Researcher: The target is a DUF4402 domain-containing protein from an Alphaproteobacteria bacterium: MAKRTTKRSASLFIKLSAATVAALLSSGADAQTLNCFDNLIYGQIMTCGTPGTVTVRPDGSMTSSCVSALGPTTRARCIVTQSFPYKPMQIQISPTTTAINNGGSTMSVTDFNIISNANGPTATRTTPFVSVPIGATLNVGGTQAGGTYNGSFTISVVFQ

The starting design is a 63-residue minibinder: MRIRLTETADDGEAVFFRFDVDGKEYNYIWFKPSPSGPVSPAERRRILREGRAALRRHLRAQA

Predicted complex (target, then binder):
């Protein structure tokens, strides 16, 4: 039973949930919102014997190195709104590295980009709303332990 | 009850409509299936109709 297929790869299911932190800098009623609707999902991954990566981008594209990324993958997505008058909204991911775990082993998630593919972990907008798609790079060990890995990242908005 | 459209935007990821109902502000966000340029005028009208309908349902549920 167990040896009909190769066992060199571990199956991983990876999900990061966005942890939302909003800061209100004005005393207006109902002025600002931050809501996240999609999680960063790397899907099923087969390891390759050496360290590899899976990169999910804000535009939804995905690339991998070494590992087999079987999907499905999903960028994270948040929406920020503000009422008139519109102030600069400073949006950021901090800390810029986070760990995910299966209860025994960990992997790191790094190189966050928000809004556009090479924008890095911060952006500023002065608009009534902005979509914040979020991508990052998952770093997978060559002999990464199998199982389901979960973790979180923090997005914050400061209205100036 | 009158629903007034006060703001519209399209940031490539979503279409955004803001409504006023008796001085209260409501936001409707329609997520595009994939990032794109501006939706066509016909699509915008369809999405707007959907947004108004969704807001009406929401307001009736509060009554």
């Amino acid at each position: 039973m167990a040896k009909r297929t190769t066992k060199r790869s571990a199956s991983l299911f990876i999900k990061l949930s966005a942890a939302t932190v909003a800061a209100l800098l004005s005393s207006g009623a109902d002025a600002q919102t931050l809501n996240c609707f999609d999680n960063l999902i790397y899907g099923q991954i087969m390891t390759c014997g050496t360290p590899g990566t899976v990169t999910v981008r804000p535009d939804g594209s995905m690339t991998s190195s070494c590992v087999s990324a079987l999907g499905p993958t999903t960028r994270a997505r948040c929406i920020v709104t503000q009422s008139f008058p519109y102030k600069p909204m400073q949006i950021q991911i901090s800390p810029t590295t986070t760990a995910i775990n299966n209860g025994g082993s960990t992997m790191s998630v790094t190189d966050f980009n928000i809004i556009s593919n090479a924008n890095g972990p911060t952006a500023t907008r002065t608009t009534p709303f902005v979509s914040v798609p979020i991508g990052a790079t998952l770093n997978v060990g060559g002999t990464q332990a199998g199982g389901t890995y979960n973790g979180s990242f923090t997005i914050s908005v400061v209205f100036q | 009850m009158r629903i007034r459209l006060t703001e519209t935007a399209d940031d490539g990821e979503a279409v955004f409509f803001r409504f006023d109902v008796d001085g209260k502000e409501y936001n409707y966000i329609w997520f595009k299936p994939s990032p794109s340029g501006p939706v066509s005028p016909a699509e915008r009208r369809r999405i707007l109709r959907e947004g108004r309908a969704a807001l009406r349902r929401h307001l009736r549920a509060q009554a």

Where do they meet?

Modeller: All structures and binding effects here are computed, not measured. Binder strand residues Ala9, Ala14 and Phe16 gather around target Phe129. In a binder loop, Asp11 hydrogen-bonds to target Ser131, and Glu13 forms a salt bridge with target Arg75. Binder Ile29 and Phe31 cover target Ile79, with Phe31 also reaching target Phe37 and Arg77. Binder Glu7, Arg18 and Glu25 supply hydrogen bonds to the target's Gln82, Ser83 and Tyr86 region.

Researcher: Is binding enhanced by E13P in the first round?

Modeller: No, it is predicted to be greatly diminished. The loop glutamate pairs with target Arg75 and rests against Ser131 and Pro133, whereas the proline variant has no reliable placement. Losing the charge and constraining the loop may both matter.

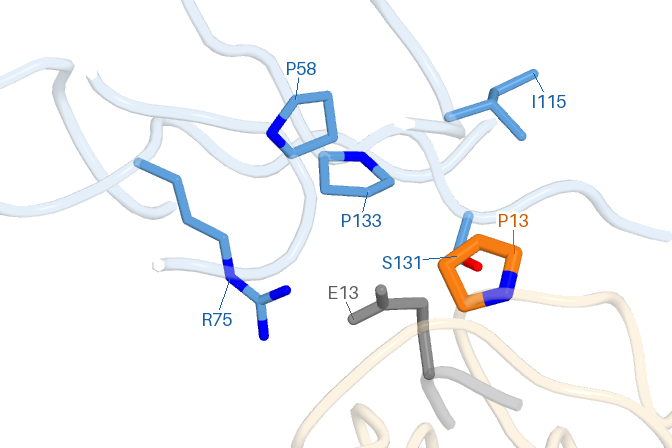
E13P is shown near target Arg75, Ser131 and Pro133, with the old side chain gray, the new one orange and target residues blue. Dashes in these pictures mark polar contacts in a single prediction; only those that persist from model to model count as bonds in the text.

Researcher: What is the expected affinity change for N27H?

Modeller: A large decrease. On the binder's third strand, asparagine only grazes target Thr81. Histidine packs against it, but binder Ala14 loses target Phe129, so the larger ring may shift the sheet.

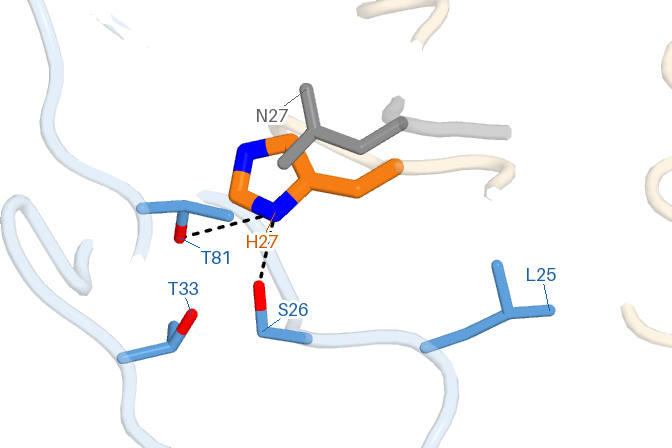
N27H is shown with target Ser26 and Thr81.

Researcher: Is P35S likely to harm binding?

Modeller: Yes, it is predicted to be harmful. This loop proline brushes target Arg75, while serine makes no lasting contact, and binder Arg18 loses its hydrogen bond to target Tyr86. Proline's rigidity may help shape the loop.

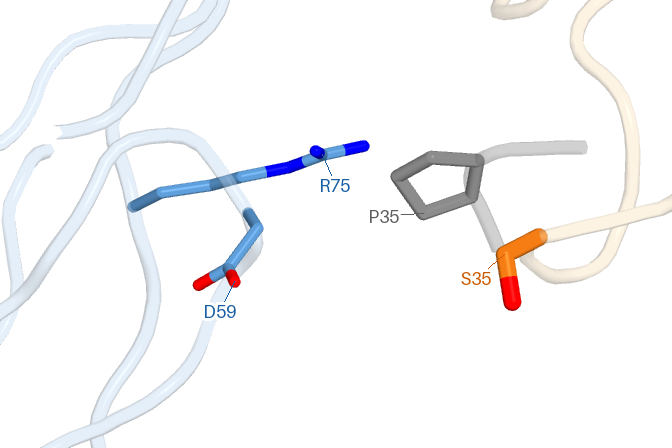
P35S is shown with target Asp59 and Arg75.

Researcher: Is A9E an improvement over the best design so far?

Modeller: No, a predicted step backward. Either first-strand residue touches target Phe129. Binder Ile29 gains contact with that ring, and binder Glu7 trades packing on target Pro128 for Tyr86. A charge probably suits this nonpolar patch poorly.

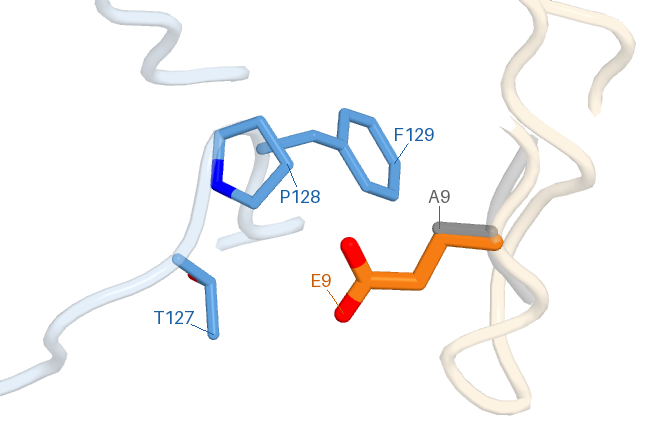
A9E is shown with target Pro128 and Phe129.

Researcher: Suppose someone swaps in F16W. Is that an upgrade?

Modeller: No, a large computed downgrade. On the second strand, tryptophan keeps target Phe129 and adds Pro128, but binder Glu7 loses Pro128, binder Ala14 loses Phe129, and binder Arg18 loses its bond to target Tyr86. The bigger ring seems to displace its neighbours.

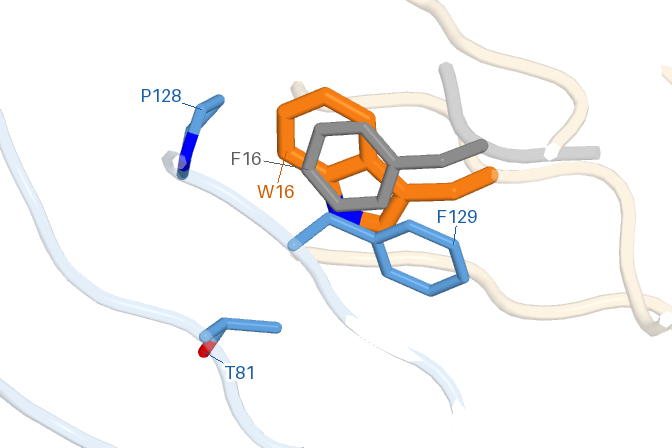
F16W is shown with target Thr81, Pro128 and Phe129.

Researcher: Does A14S enhance binding?

Modeller: No, predicted binding is essentially unaltered. This second-strand serine still touches target Phe129 and adds a hydrogen bond to Ser131, while binder Phe16 gains target Pro128. The bond may only repay the cost of taking a hydroxyl out of water. Alanine stays.

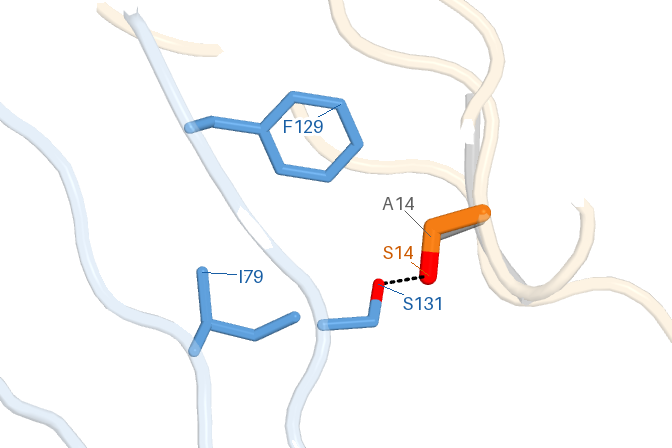
A14S is shown with target Ile79, Phe129 and Ser131.

Researcher: What affinity change is expected for A14Q?

Modeller: A large decrease. Alanine fits against target Phe129, but glutamine leaves the binder without a dependable pose, perhaps because it is too long for the space.

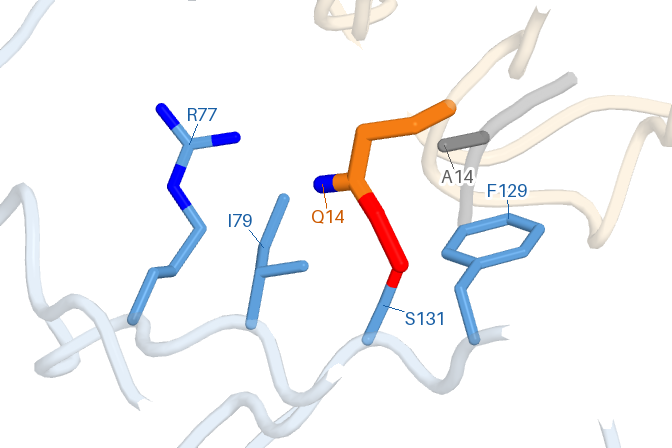
A14Q is shown with target Arg77, Ile79 and Phe129.

Researcher: Is A14I likely to be harmful?

Modeller: Yes, severely so in the prediction. With isoleucine replacing the methyl against target Phe129, no convincing complex emerges. Since serine is tolerated and both larger residues fare badly, size looks more important here than polarity.

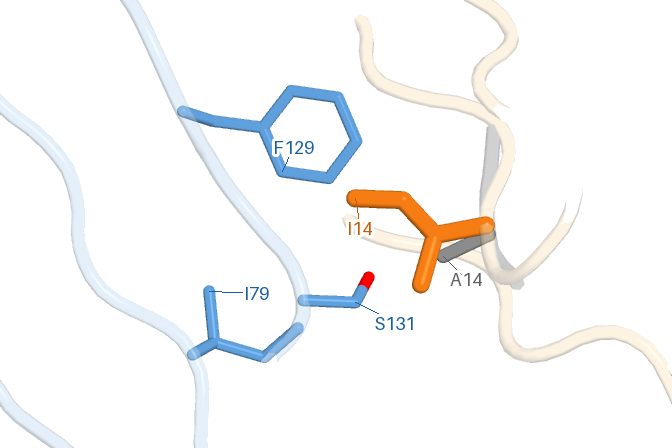
A14I is laid onto the earlier design's pose, beside target Ile79, Phe129 and Ser131.

Researcher: Does A9I improve on the best design so far?

Modeller: Yes, it is a predicted improvement and is carried forward. Alanine reaches only target Phe129, while isoleucine also covers Pro128. Binder Ile29 switches from target Ile79 to Phe129, binder Glu7 packs against target Tyr86, and binder Phe31 loses target Arg77. A9E produces the same gains at those neighbours, so isoleucine's own broader nonpolar contact is the likelier cause.

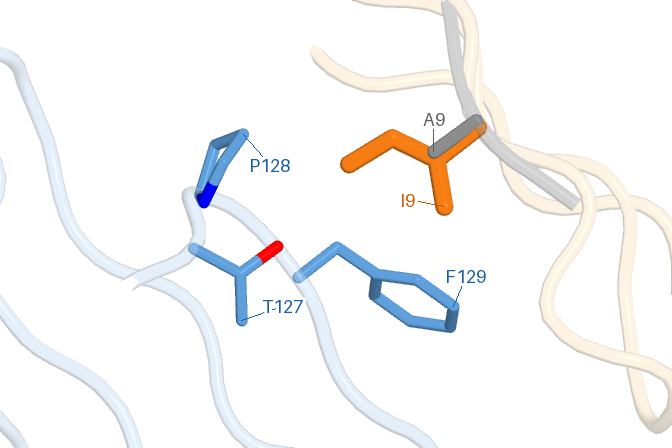
A9I is shown near target Pro128 and Phe129, with the old binder laid onto the new pose.

Researcher: Would adding I29L be an upgrade?

Modeller: No, a steep modelled downgrade. This third-strand isoleucine now leans on target Phe129, and the leucine variant cannot be placed with confidence. The two are equal in size, so branching may matter: isoleucine branches nearer the backbone, which generally suits strands.

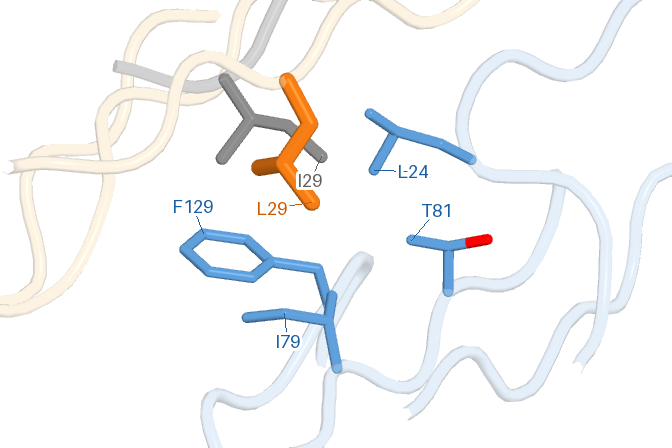
I29L is shown with target Ile79, Thr81 and Phe129.

Researcher: Is binding enhanced by E13Q?

Modeller: No, it is predicted to fall sharply. The salt bridge to target Arg75 becomes a hydrogen bond, and contact with target Ser131 survives while Pro133 is lost. Binder Arg18 also loses its bond to target Tyr86. Glutamine has nearly glutamate's shape, so this round and E13P suggest that the charge matters.

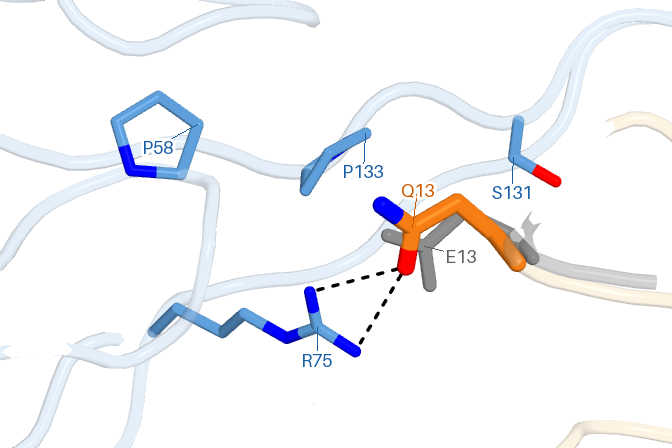
E13Q is shown with target Arg75, Ser131 and Pro133.

Researcher: What is the expected affinity change for D11Y?

Modeller: A large decrease. The loop aspartate hydrogen-bonds to both backbone and side chain of target Ser131. Tyrosine yields no trustworthy pose, and its bulky ring probably cannot reproduce that arrangement.

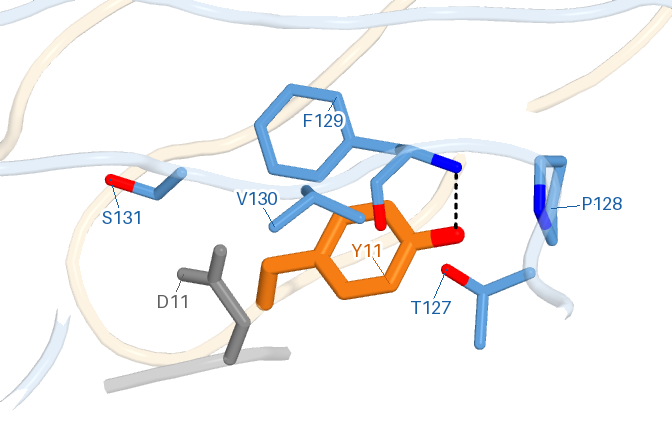
D11Y is shown with target Phe129, Val130 and Ser131.

Researcher: Is Y28A likely to hurt binding?

Modeller: Yes, it is predicted to hurt. Neither residue at this third-strand position touches the target consistently, so contacts don't explain the result. Tyrosine may support the binder's own fold.

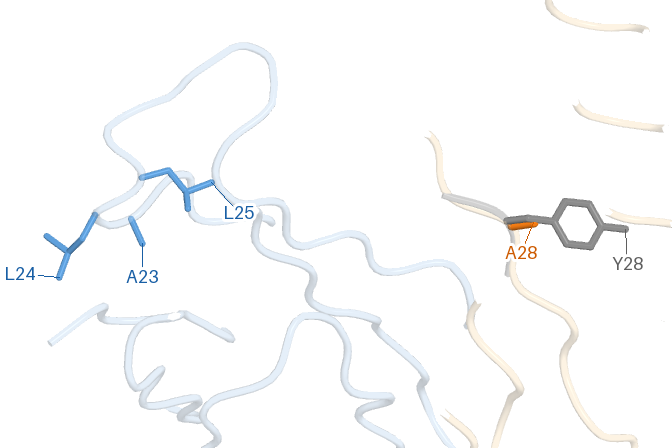
Y28A is shown with target Ala23, Leu24 and Leu25.

Researcher: Is D11E an improvement over the best design so far?

Modeller: No, a large predicted step backward. Glutamate keeps the charge, yet the pose becomes uncertain. Its extra methylene may carry the carboxylate past the spot where aspartate bonds to target Ser131.

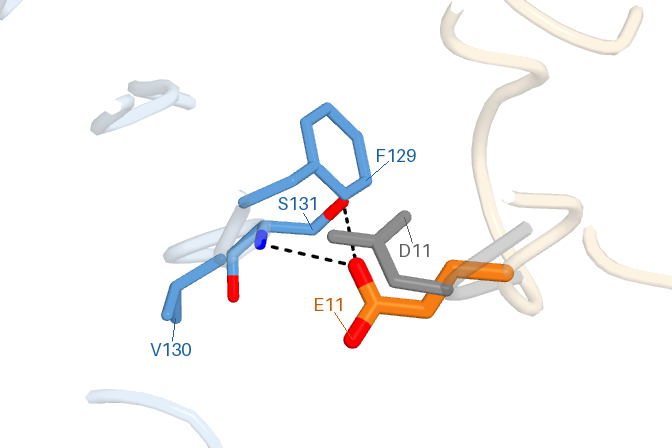
D11E is shown with target Phe129, Val130 and Ser131.

Researcher: Suppose D11M goes in instead. Is that an upgrade?

Modeller: No, a major computed downgrade, with no reliable placement. Methionine lacks the oxygens that bond to target Ser131. Together, the mutations here suggest a need for both aspartate's short reach and its carboxylate.

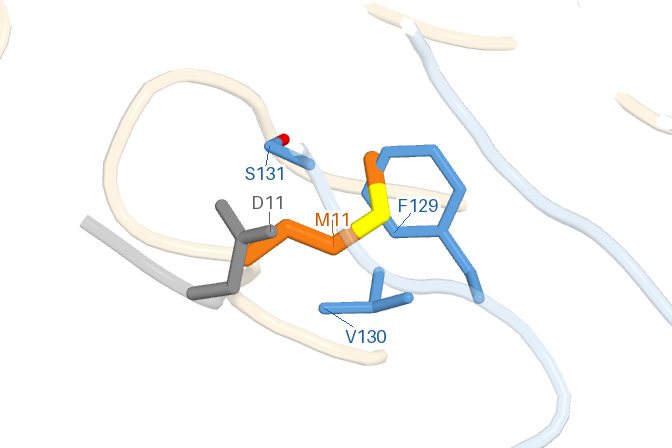
D11M is laid onto the earlier design's pose, beside target Phe129, Val130 and Ser131.

Researcher: Is binding enhanced by N27D?

Modeller: Yes, it is predicted to be enhanced, and the mutation is kept. In the best design so far, asparagine has no persistent target contact, and aspartate only skims target Thr81. The mutation adds charge without histidine's bulk, but the contacts don't explain the gain.

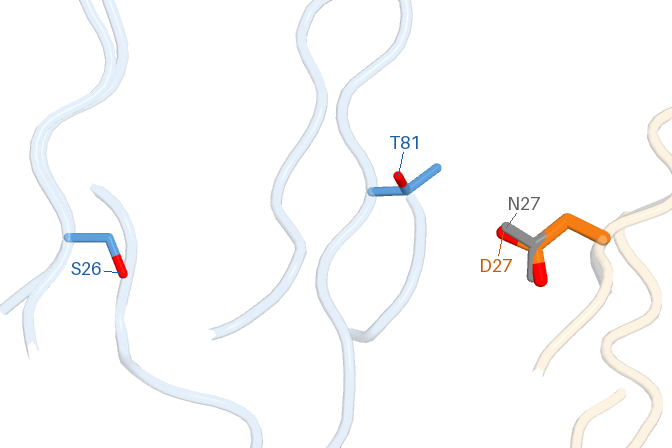
N27D is shown with target Ser26 and Thr81.

Researcher: Which design is best overall?

Modeller: A9I+N27D, which has a confidently modelled interface and is predicted to bind far better than the start: MRIRLTETIDDGEAVFFRFDVDGKEYDYIWFKPSPSGPVSPAERRRILREGRAALRRHLRAQA

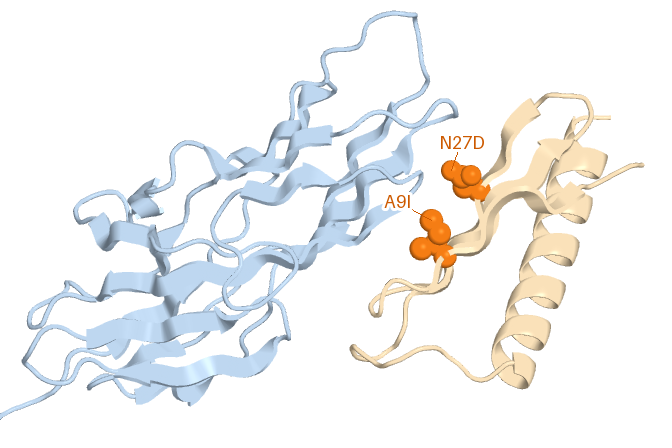
The whole final complex shows the target in pale blue, the binder in pale orange and the A9I+N27D side chains as orange spheres.

Researcher: What does this target want from a binder?

Modeller: The predictions favor a closely fitted nonpolar cluster around target Pro128 and Phe129: binder Ile9, Phe16 and Ile29, with a small alanine or serine at position 14. Beside it, they favor binder Asp11 bonding to target Ser131 and binder Glu13 pairing with target Arg75. Aspartate is preferred at binder position 27, and binder Tyr28 and Pro35 are worth keeping despite little direct contact.

Binder Phe31 covers target Phe37 and Ile79, while binder Glu7, Arg18 and Glu25 hydrogen-bond to target Tyr86, the Gln82 backbone and Ser83, respectively, though no round tests those positions.

On the binder, the predictions argue against extra bulk at 14, 16 or 27, a negative charge at 9, and removing the charge at 13. Even conservative mutations such as D11E and I29L are modelled as very costly, so length and branching deserve as much care as chemical class.